# Shaping a minibinder against a DUF2945 domain-containing protein

The target is a DUF2945 domain-containing protein from Pleurocapsales: MTIKLKKGDPVKWKVGKGEAKGKITQKLTQSTQVDGKEIQASKSKPRYLVKNESTGSVISRRARSLSLIENEHNLKPQQHKILDNFHEAVNMSASELKAWLKTEESNSVGQKDRQGKIKGRKSGKKIIKILNKKQSEYQKKDFKHMKKVVSYIHRHLAQKPSGNIQATPWQYSLMNWGHDPMNSKTKQ

The starting design is a 65-residue minibinder: MSESVDLRKLSAEELFELVRRLARERGVRLDPSEVLRVIRDPDRPDGSVNYERVAELMREVRRAR

Folding the sequences together gives this model.
Amino acid sequence: MTIKLKKGDPVKWKVGKGEAKGKITQKLTQSTQVDGKEIQASKSKPRYLVKNESTGSVISRRARSLSLIENEHNLKPQQHKILDNFHEAVNMSASELKAWLKTEESNSVGQKDRQGKIKGRKSGKKIIKILNKKQSEYQKKDFKHMKKVVSYIHRHLAQKPSGNIQATPWQYSLMNWGHDPMNSKTKQ
Amino acid sequence: MSESVDLRKLSAEELFELVRRLARERGVRLDPSEVLRVIRDPDRPDGSVNYERVAELMREVRRAR
């Protein structure tokens, strides 16, 4: 098994029947003196210095004894934030949004692009695809779209019209982007 | 002809289309965003369908004529 490990990677390793966690502080590709001991290493058999987050101790480990600490899909912290914001803003399910996009009301609102297609409806179709993906299937373009969706929804909620909002172009446009303002729940 | 449909056998999408078809047949105007909110159960943590609210809406549509 080949694991590509680098300085800064969060890792875990076995300690007896338990588990320790920490970060890689250095990759050694040649034999090196550490705390008065020679640590054998080469480019073909590198050693990794890891700092135990609980104890502060630094030990050397081979790649085989280290596991990356992963969420199911190795999301970076910023990607987790994007995803959390997206699920908070989008309060329609994939099936609800699919049903909505088939309506004449969905087609009656929103700005058109150069090809005459409604931007919000195009966004809604991408949202459906994102909602139907496992987290391991997200691509960089999906996160870009999630940010765009959250930005759109937040801007348009700040422009709430006075009076009854039901059946307004404002409500319908937001629904094309996966948000029904008449439905305040944010989780799925 | 009287139709008896077990609503719990239908998906949310099928319920949506059923309610809208009934409304068209009865000449009742329904906002589709409202129909979607009726089908969704805001009081259920998992967002499952509230079949009782859907049945009530369908009875109201039938009475409108």

## The site

The binder lies across two helical stretches of the target, one carrying A99, W100, K102 and E105, the other Q171, Y172 and M175. Nearby target loops contribute N91, T103, Q166, D180 and M182. The site thus combines nonpolar surface with polar groups and charges of both signs. Throughout, residues numbered 90 and above belong to the target, and lower numbers to the binder.

All structures and effects on binding described here come from computation, and only experiments could confirm them. Each round is compared with the baseline, the best design so far.

## Round 1: P32V and R40E

Binder P32, in helix 2, rests against target W100, T103 and E105, while loop residue R40 hydrogen-bonds to the N91 backbone. With valine and glutamate in their places, predicted affinity is much lower. No reliable pose emerges. Glutamate cannot donate arginine's hydrogen bond and may be repelled by nearby target E96, though either mutation could be responsible.

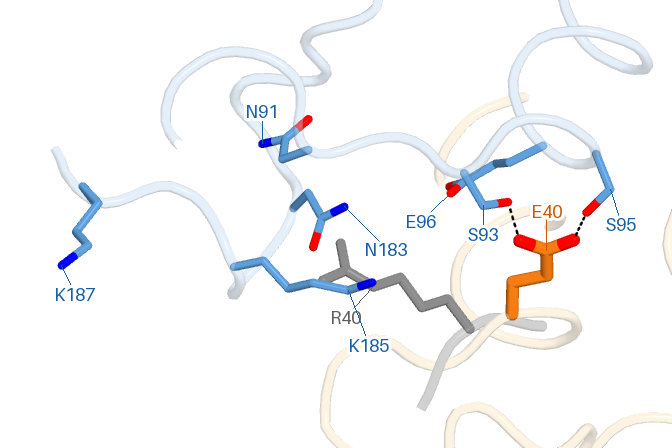
R40E is shown near target N91, E96 and N183, with the old side chain gray, the new one orange and target residues blue. Dashes in these pictures mark polar contacts in a single prediction; the discussion ignores those that don't recur across predictions.

## Round 2: P32H and R40E

Histidine now replaces the proline beside W100, and glutamate again replaces the arginine bonded to N91. Predicted affinity falls steeply, and the binder's placement is uncertain. Because R40E is present again, the effect of changing the proline remains unresolved.

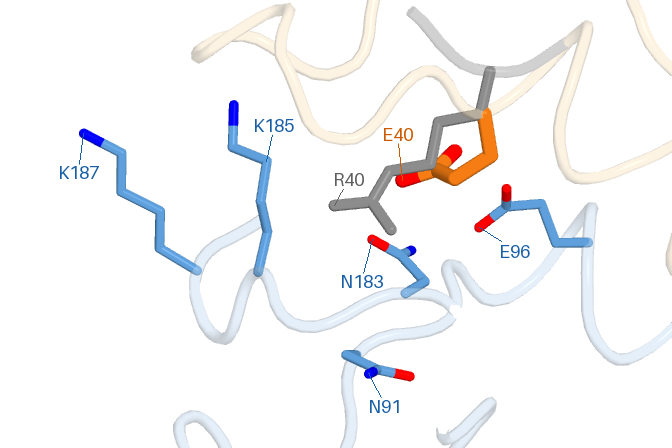
R40E is laid onto the baseline pose near target N91, E96 and N183.

## Round 3: E13W and S33W

E13, in helix 1, forms a salt bridge with target K102. S33, in helix 2, hydrogen-bonds to Q171 and touches M175. Tryptophan at both positions gives far lower predicted affinity. There is no dependable structure to inspect, but lost polar partners and crowding at the small serine's position are plausible causes.

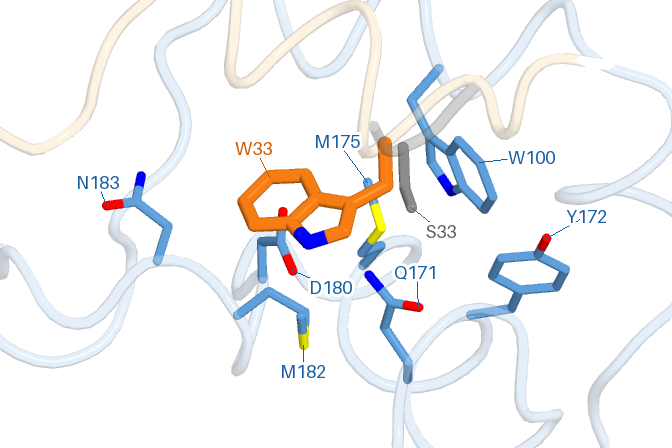
S33W is superimposed on the baseline pose among target W100, Q171, Y172 and M175.

## Round 4: E13K and R37I

These mutations alter E13, the partner of K102, and helix 2 residue R37, which pairs with target D180, hydrogen-bonds to Q166 and lies against M182. Predicted affinity is much lower, with no clear binding arrangement. Lysine may repel K102, and isoleucine can make neither of arginine's polar contacts.

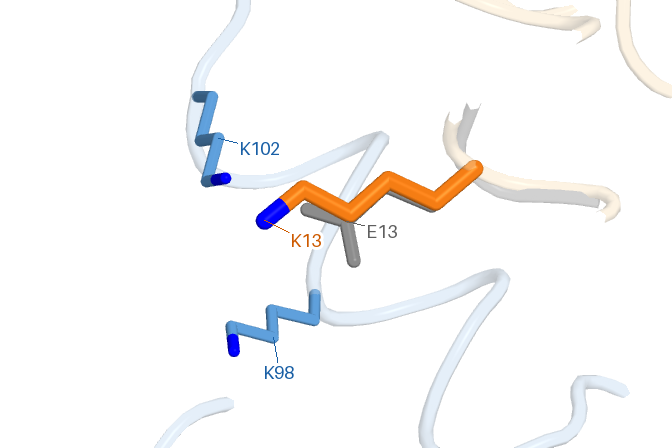
E13K is placed on the baseline pose beside target K98 and K102.

## Round 5: P32A and S33A

Alanines replace the proline against W100 and the serine bonded to Q171. The result is a large drop in predicted affinity. A32 keeps T103 and E105 but no longer reaches W100, and A33 keeps only M175. R37 also loses its bond to Q166, while binder D31 sits near the like-charged E105. Trimming these side chains probably costs both packing and polar complementarity.

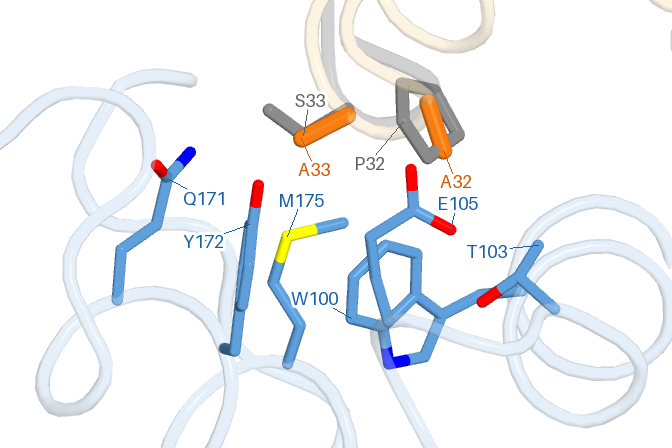
P32A and S33A appear with target W100, T103, E105, Q171 and M175.

## Round 6: E13D and R20V

Both mutations fall in helix 1, where E13 pairs with K102 and R20 leans on T103. Predicted affinity comes out far lower. D13 only grazes S95 and A99, and V20 has no lasting contact. Aspartate keeps the charge but seems too short to reach K102. New contacts from binder R40, P42 and D43 to target S95, N183 and S184, respectively, do not compensate.

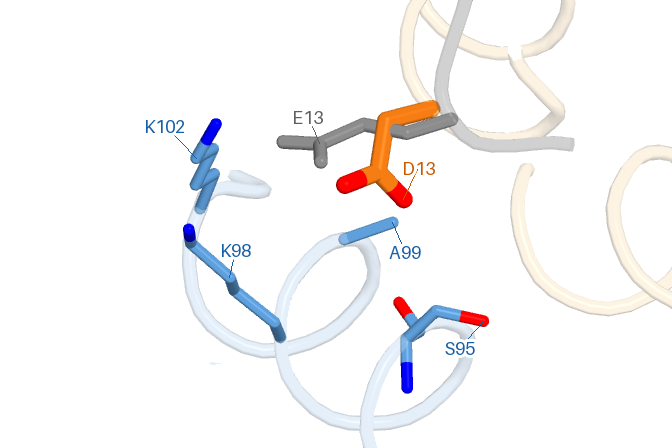
E13D is shown with target S95, K98, A99 and K102.

## Round 7: E13D and L36F

The glutamate paired with K102 is again shortened, while L36, which meets W100 from helix 2, becomes phenylalanine. Predicted affinity is lower. F36 spreads across E96, A99, W100 and M175, and S33 gains a hydrogen bond to D180, but the E13–K102 and R37–D180 salt bridges disappear. Broader packing may only partly offset those losses; the ring's own effect is not isolated.

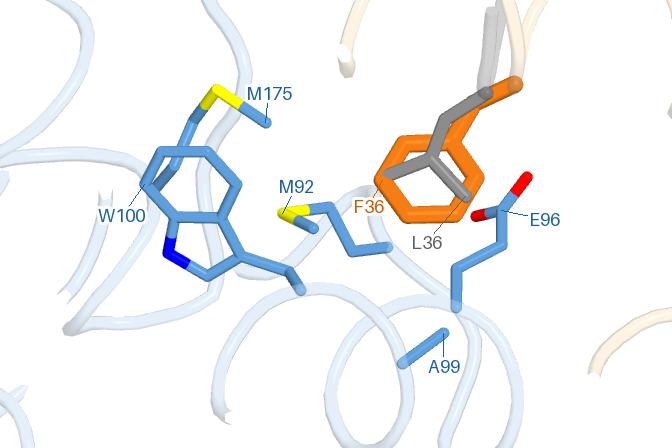
L36F is shown among target E96, A99, W100 and M175.

## Round 8: D31N and R37E

Loop residue D31, which touches and hydrogen-bonds to target Y172, loses its charge. R37, the partner of Q166, D180 and M182, has its charge reversed. This variant has much lower predicted affinity and cannot be positioned with confidence. Repulsion between E37 and D180 is a reasonable suspect, although D31N may contribute.

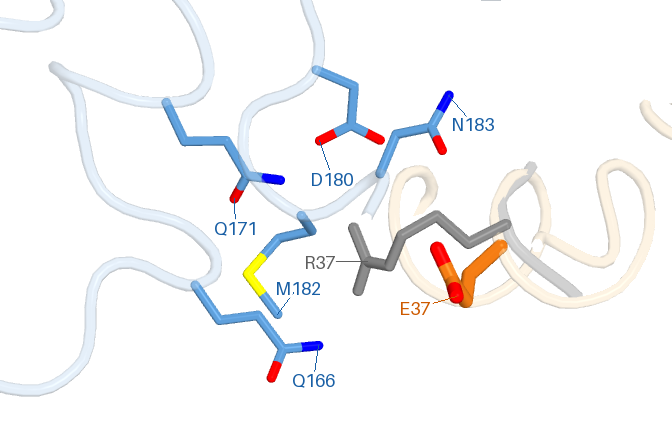
R37E appears near target Q166, D180 and M182.

## Round 9: F16Y and R40E

F16, covering target A99 and T103 from helix 1, gains a hydroxyl, and the arginine bonded to N91 becomes glutamate. Predicted affinity drops sharply, and the complex is poorly defined. Every variant containing R40E has fared this way, suggesting that an acid is unwelcome there and leaving tyrosine's effect unknown.

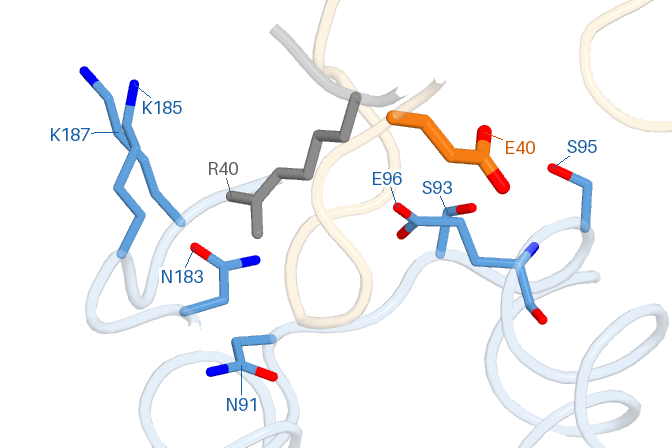
R40E is overlaid on the baseline pose near target N91, S93, S95 and E96.

## Round 10: R40H and D46V

Histidine replaces the arginine bonded to N91, and valine replaces D46, a loop residue without a persistent target contact. Predicted affinity is higher, and both mutations enter the baseline.

H40 lies against S95 and E96, while V46 brushes S93. L36 also gains contact with E96, and P42 with N183. Removing an acid may help the loop approach the target, since valine is easier to shield from water, but neither mutation can be credited alone.

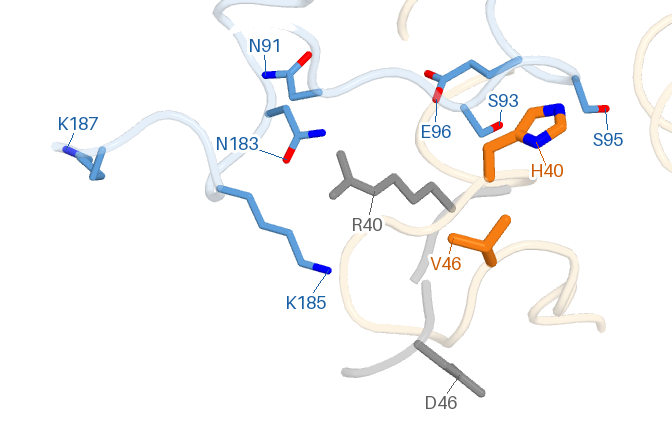
R40H and D46V are shown with target N91, S93, S95 and E96.

## Round 11: S11D and H40R

Loop residue S11, which has no regular target partner, becomes aspartate. H40, against S95 and E96, reverts to arginine. Predicted affinity rises, so the baseline now carries D11, R40 and V46.

R40 forms salt bridges with E96 and D180. D11 scarcely meets S95, but the backbones of A12 and E13 now hydrogen-bond to it, and E13 touches K98. In exchange, the baseline's R20–E105 and R37–D180 salt bridges are lost, as is D31's packing against Y172. Arginine's reach and charge probably suit the two acids, while aspartate may stabilize the start of helix 1.

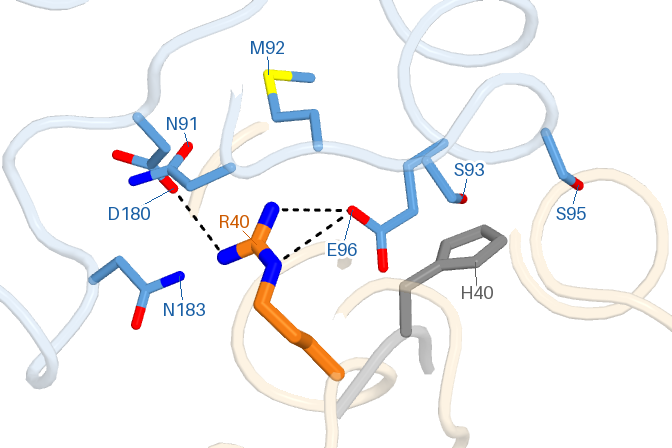
H40R is shown near target N91, E96 and D180.

## Round 12: S33A and V49N

S33 contacts Q171 and M175, whereas loop residue V49 has no sustained contact with the target. Mutating them to alanine and asparagine leaves predicted affinity far below the baseline. A33 retains M175 but loses the Q171 hydrogen bond, and N49 gains no partner. As in round 5, the serine hydroxyl seems important, though N49 could also disturb the binder's own packing.

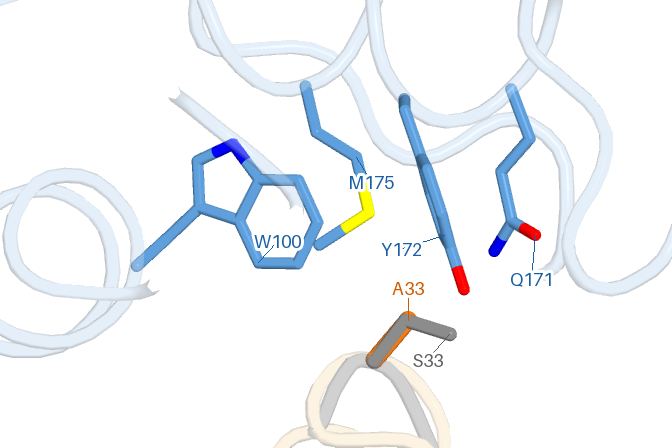
S33A appears with target W100, Q171, Y172 and M175.

## Round 13: D31G and E34Q

Glycine replaces the aspartate bonded to Y172, and glutamine replaces E34, which skims Q166 from helix 2. Predicted affinity is much lower. Q34 hydrogen-bonds to Q166 and R20 regains E105, but G31 loses Y172, and both backbone bonds to S95 vanish. Glycine may loosen the approach to helix 2 and alter how the binder sits.

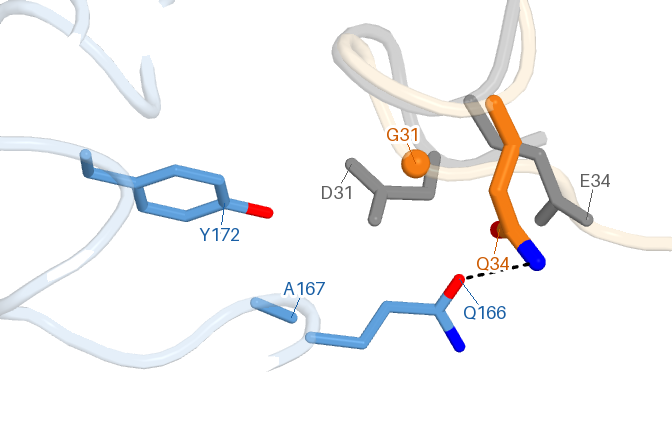
D31G and E34Q are shown with target Q166, A167 and Y172.

## Round 14: R40V and V46I

In the baseline, R40 bridges E96 and D180, and V46 nestles against N91, M92 and S93. Valine at 40 with isoleucine at 46 lowers predicted affinity greatly. V40 merely touches E96, while I46 gives up M92 and reaches K185 and Q188. R37 recovers D180, but the A12–S95 bond and L36–E96 contact go. Losing arginine's salt bridges is a likely cause, possibly compounded by isoleucine's bulk.

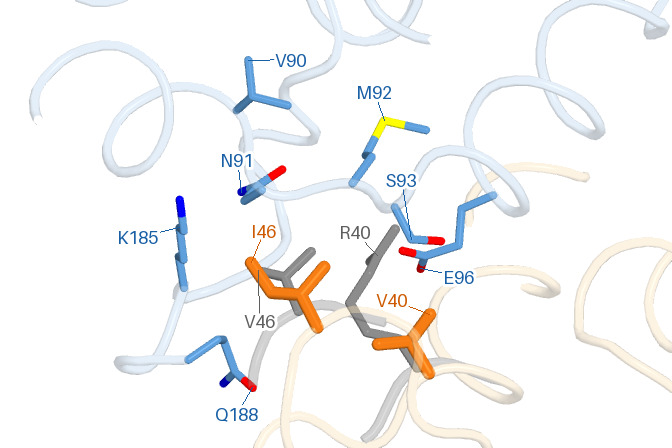
R40V and V46I appear among target N91, M92, S93, E96, K185 and Q188.

## Round 15: P32L and P45I

Leucine replaces the proline against W100, T103 and E105, and isoleucine replaces P45, a loop residue with no consistent target contact. Much lower predicted affinity follows, without a trustworthy pose to explain it. Proline restricts the backbone, so either mutation might change the binder's shape.

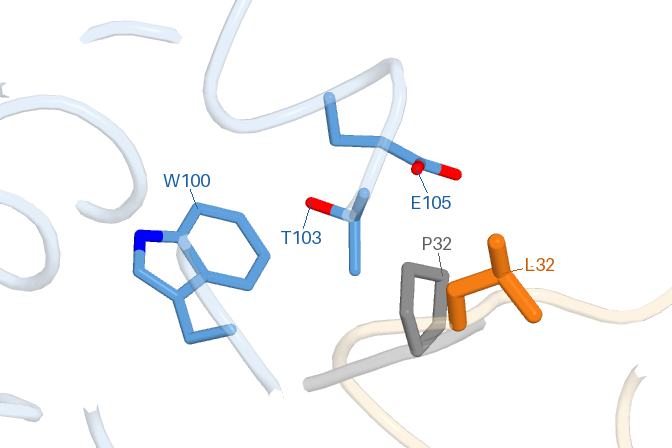
P32L is laid onto the baseline pose beside target W100, T103 and E105.

## The final design: S11D and D46V

The best design is the one from round 11: MSESVDLRKLDAEELFELVRRLARERGVRLDPSEVLRVIRDPDRPVGSVNYERVAELMREVRRAR

Its predicted affinity is far higher than that of the starting design, and its interface is modelled with confidence.

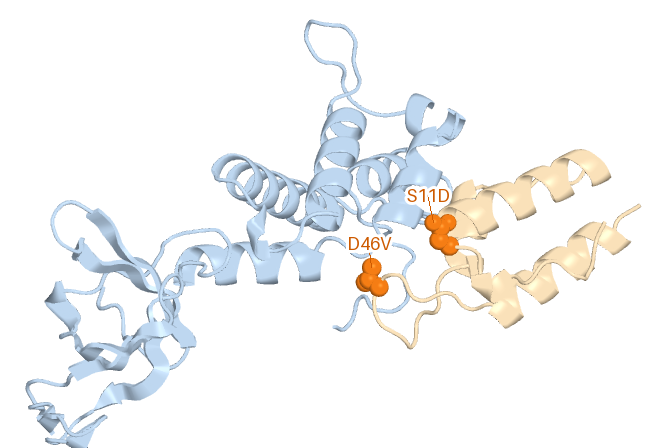
The final complex has the target in pale blue and the binder in pale orange, with the S11D and D46V side chains as orange spheres.

## What the target wants from a binder

Because mutations come in pairs, preferences at single positions are inferences. The predictions favor a nonpolar center, with binder F16 on target A99 and T103, and P32 and L36 on W100. Beside it they favor short hydrogen-bonding side chains, D31 for Y172 and S33 for Q171.

The preferred charges have long reach: glutamate at 13 for target K98 and K102, and arginine at 40 for E96 and D180, with R37 resting on M182. The best model also has valine at 46 against the target's N91–S93 loop, and aspartate at 11, just before the backbone groups that bond to S95.

The predictions argue against reversing the charge at 13, 37 or 40, shortening E13, putting valine at 40, replacing P32, or removing the hydrogen-bonding groups at 31 and 33. Extra contacts elsewhere do not make up for those changes in the variants modelled.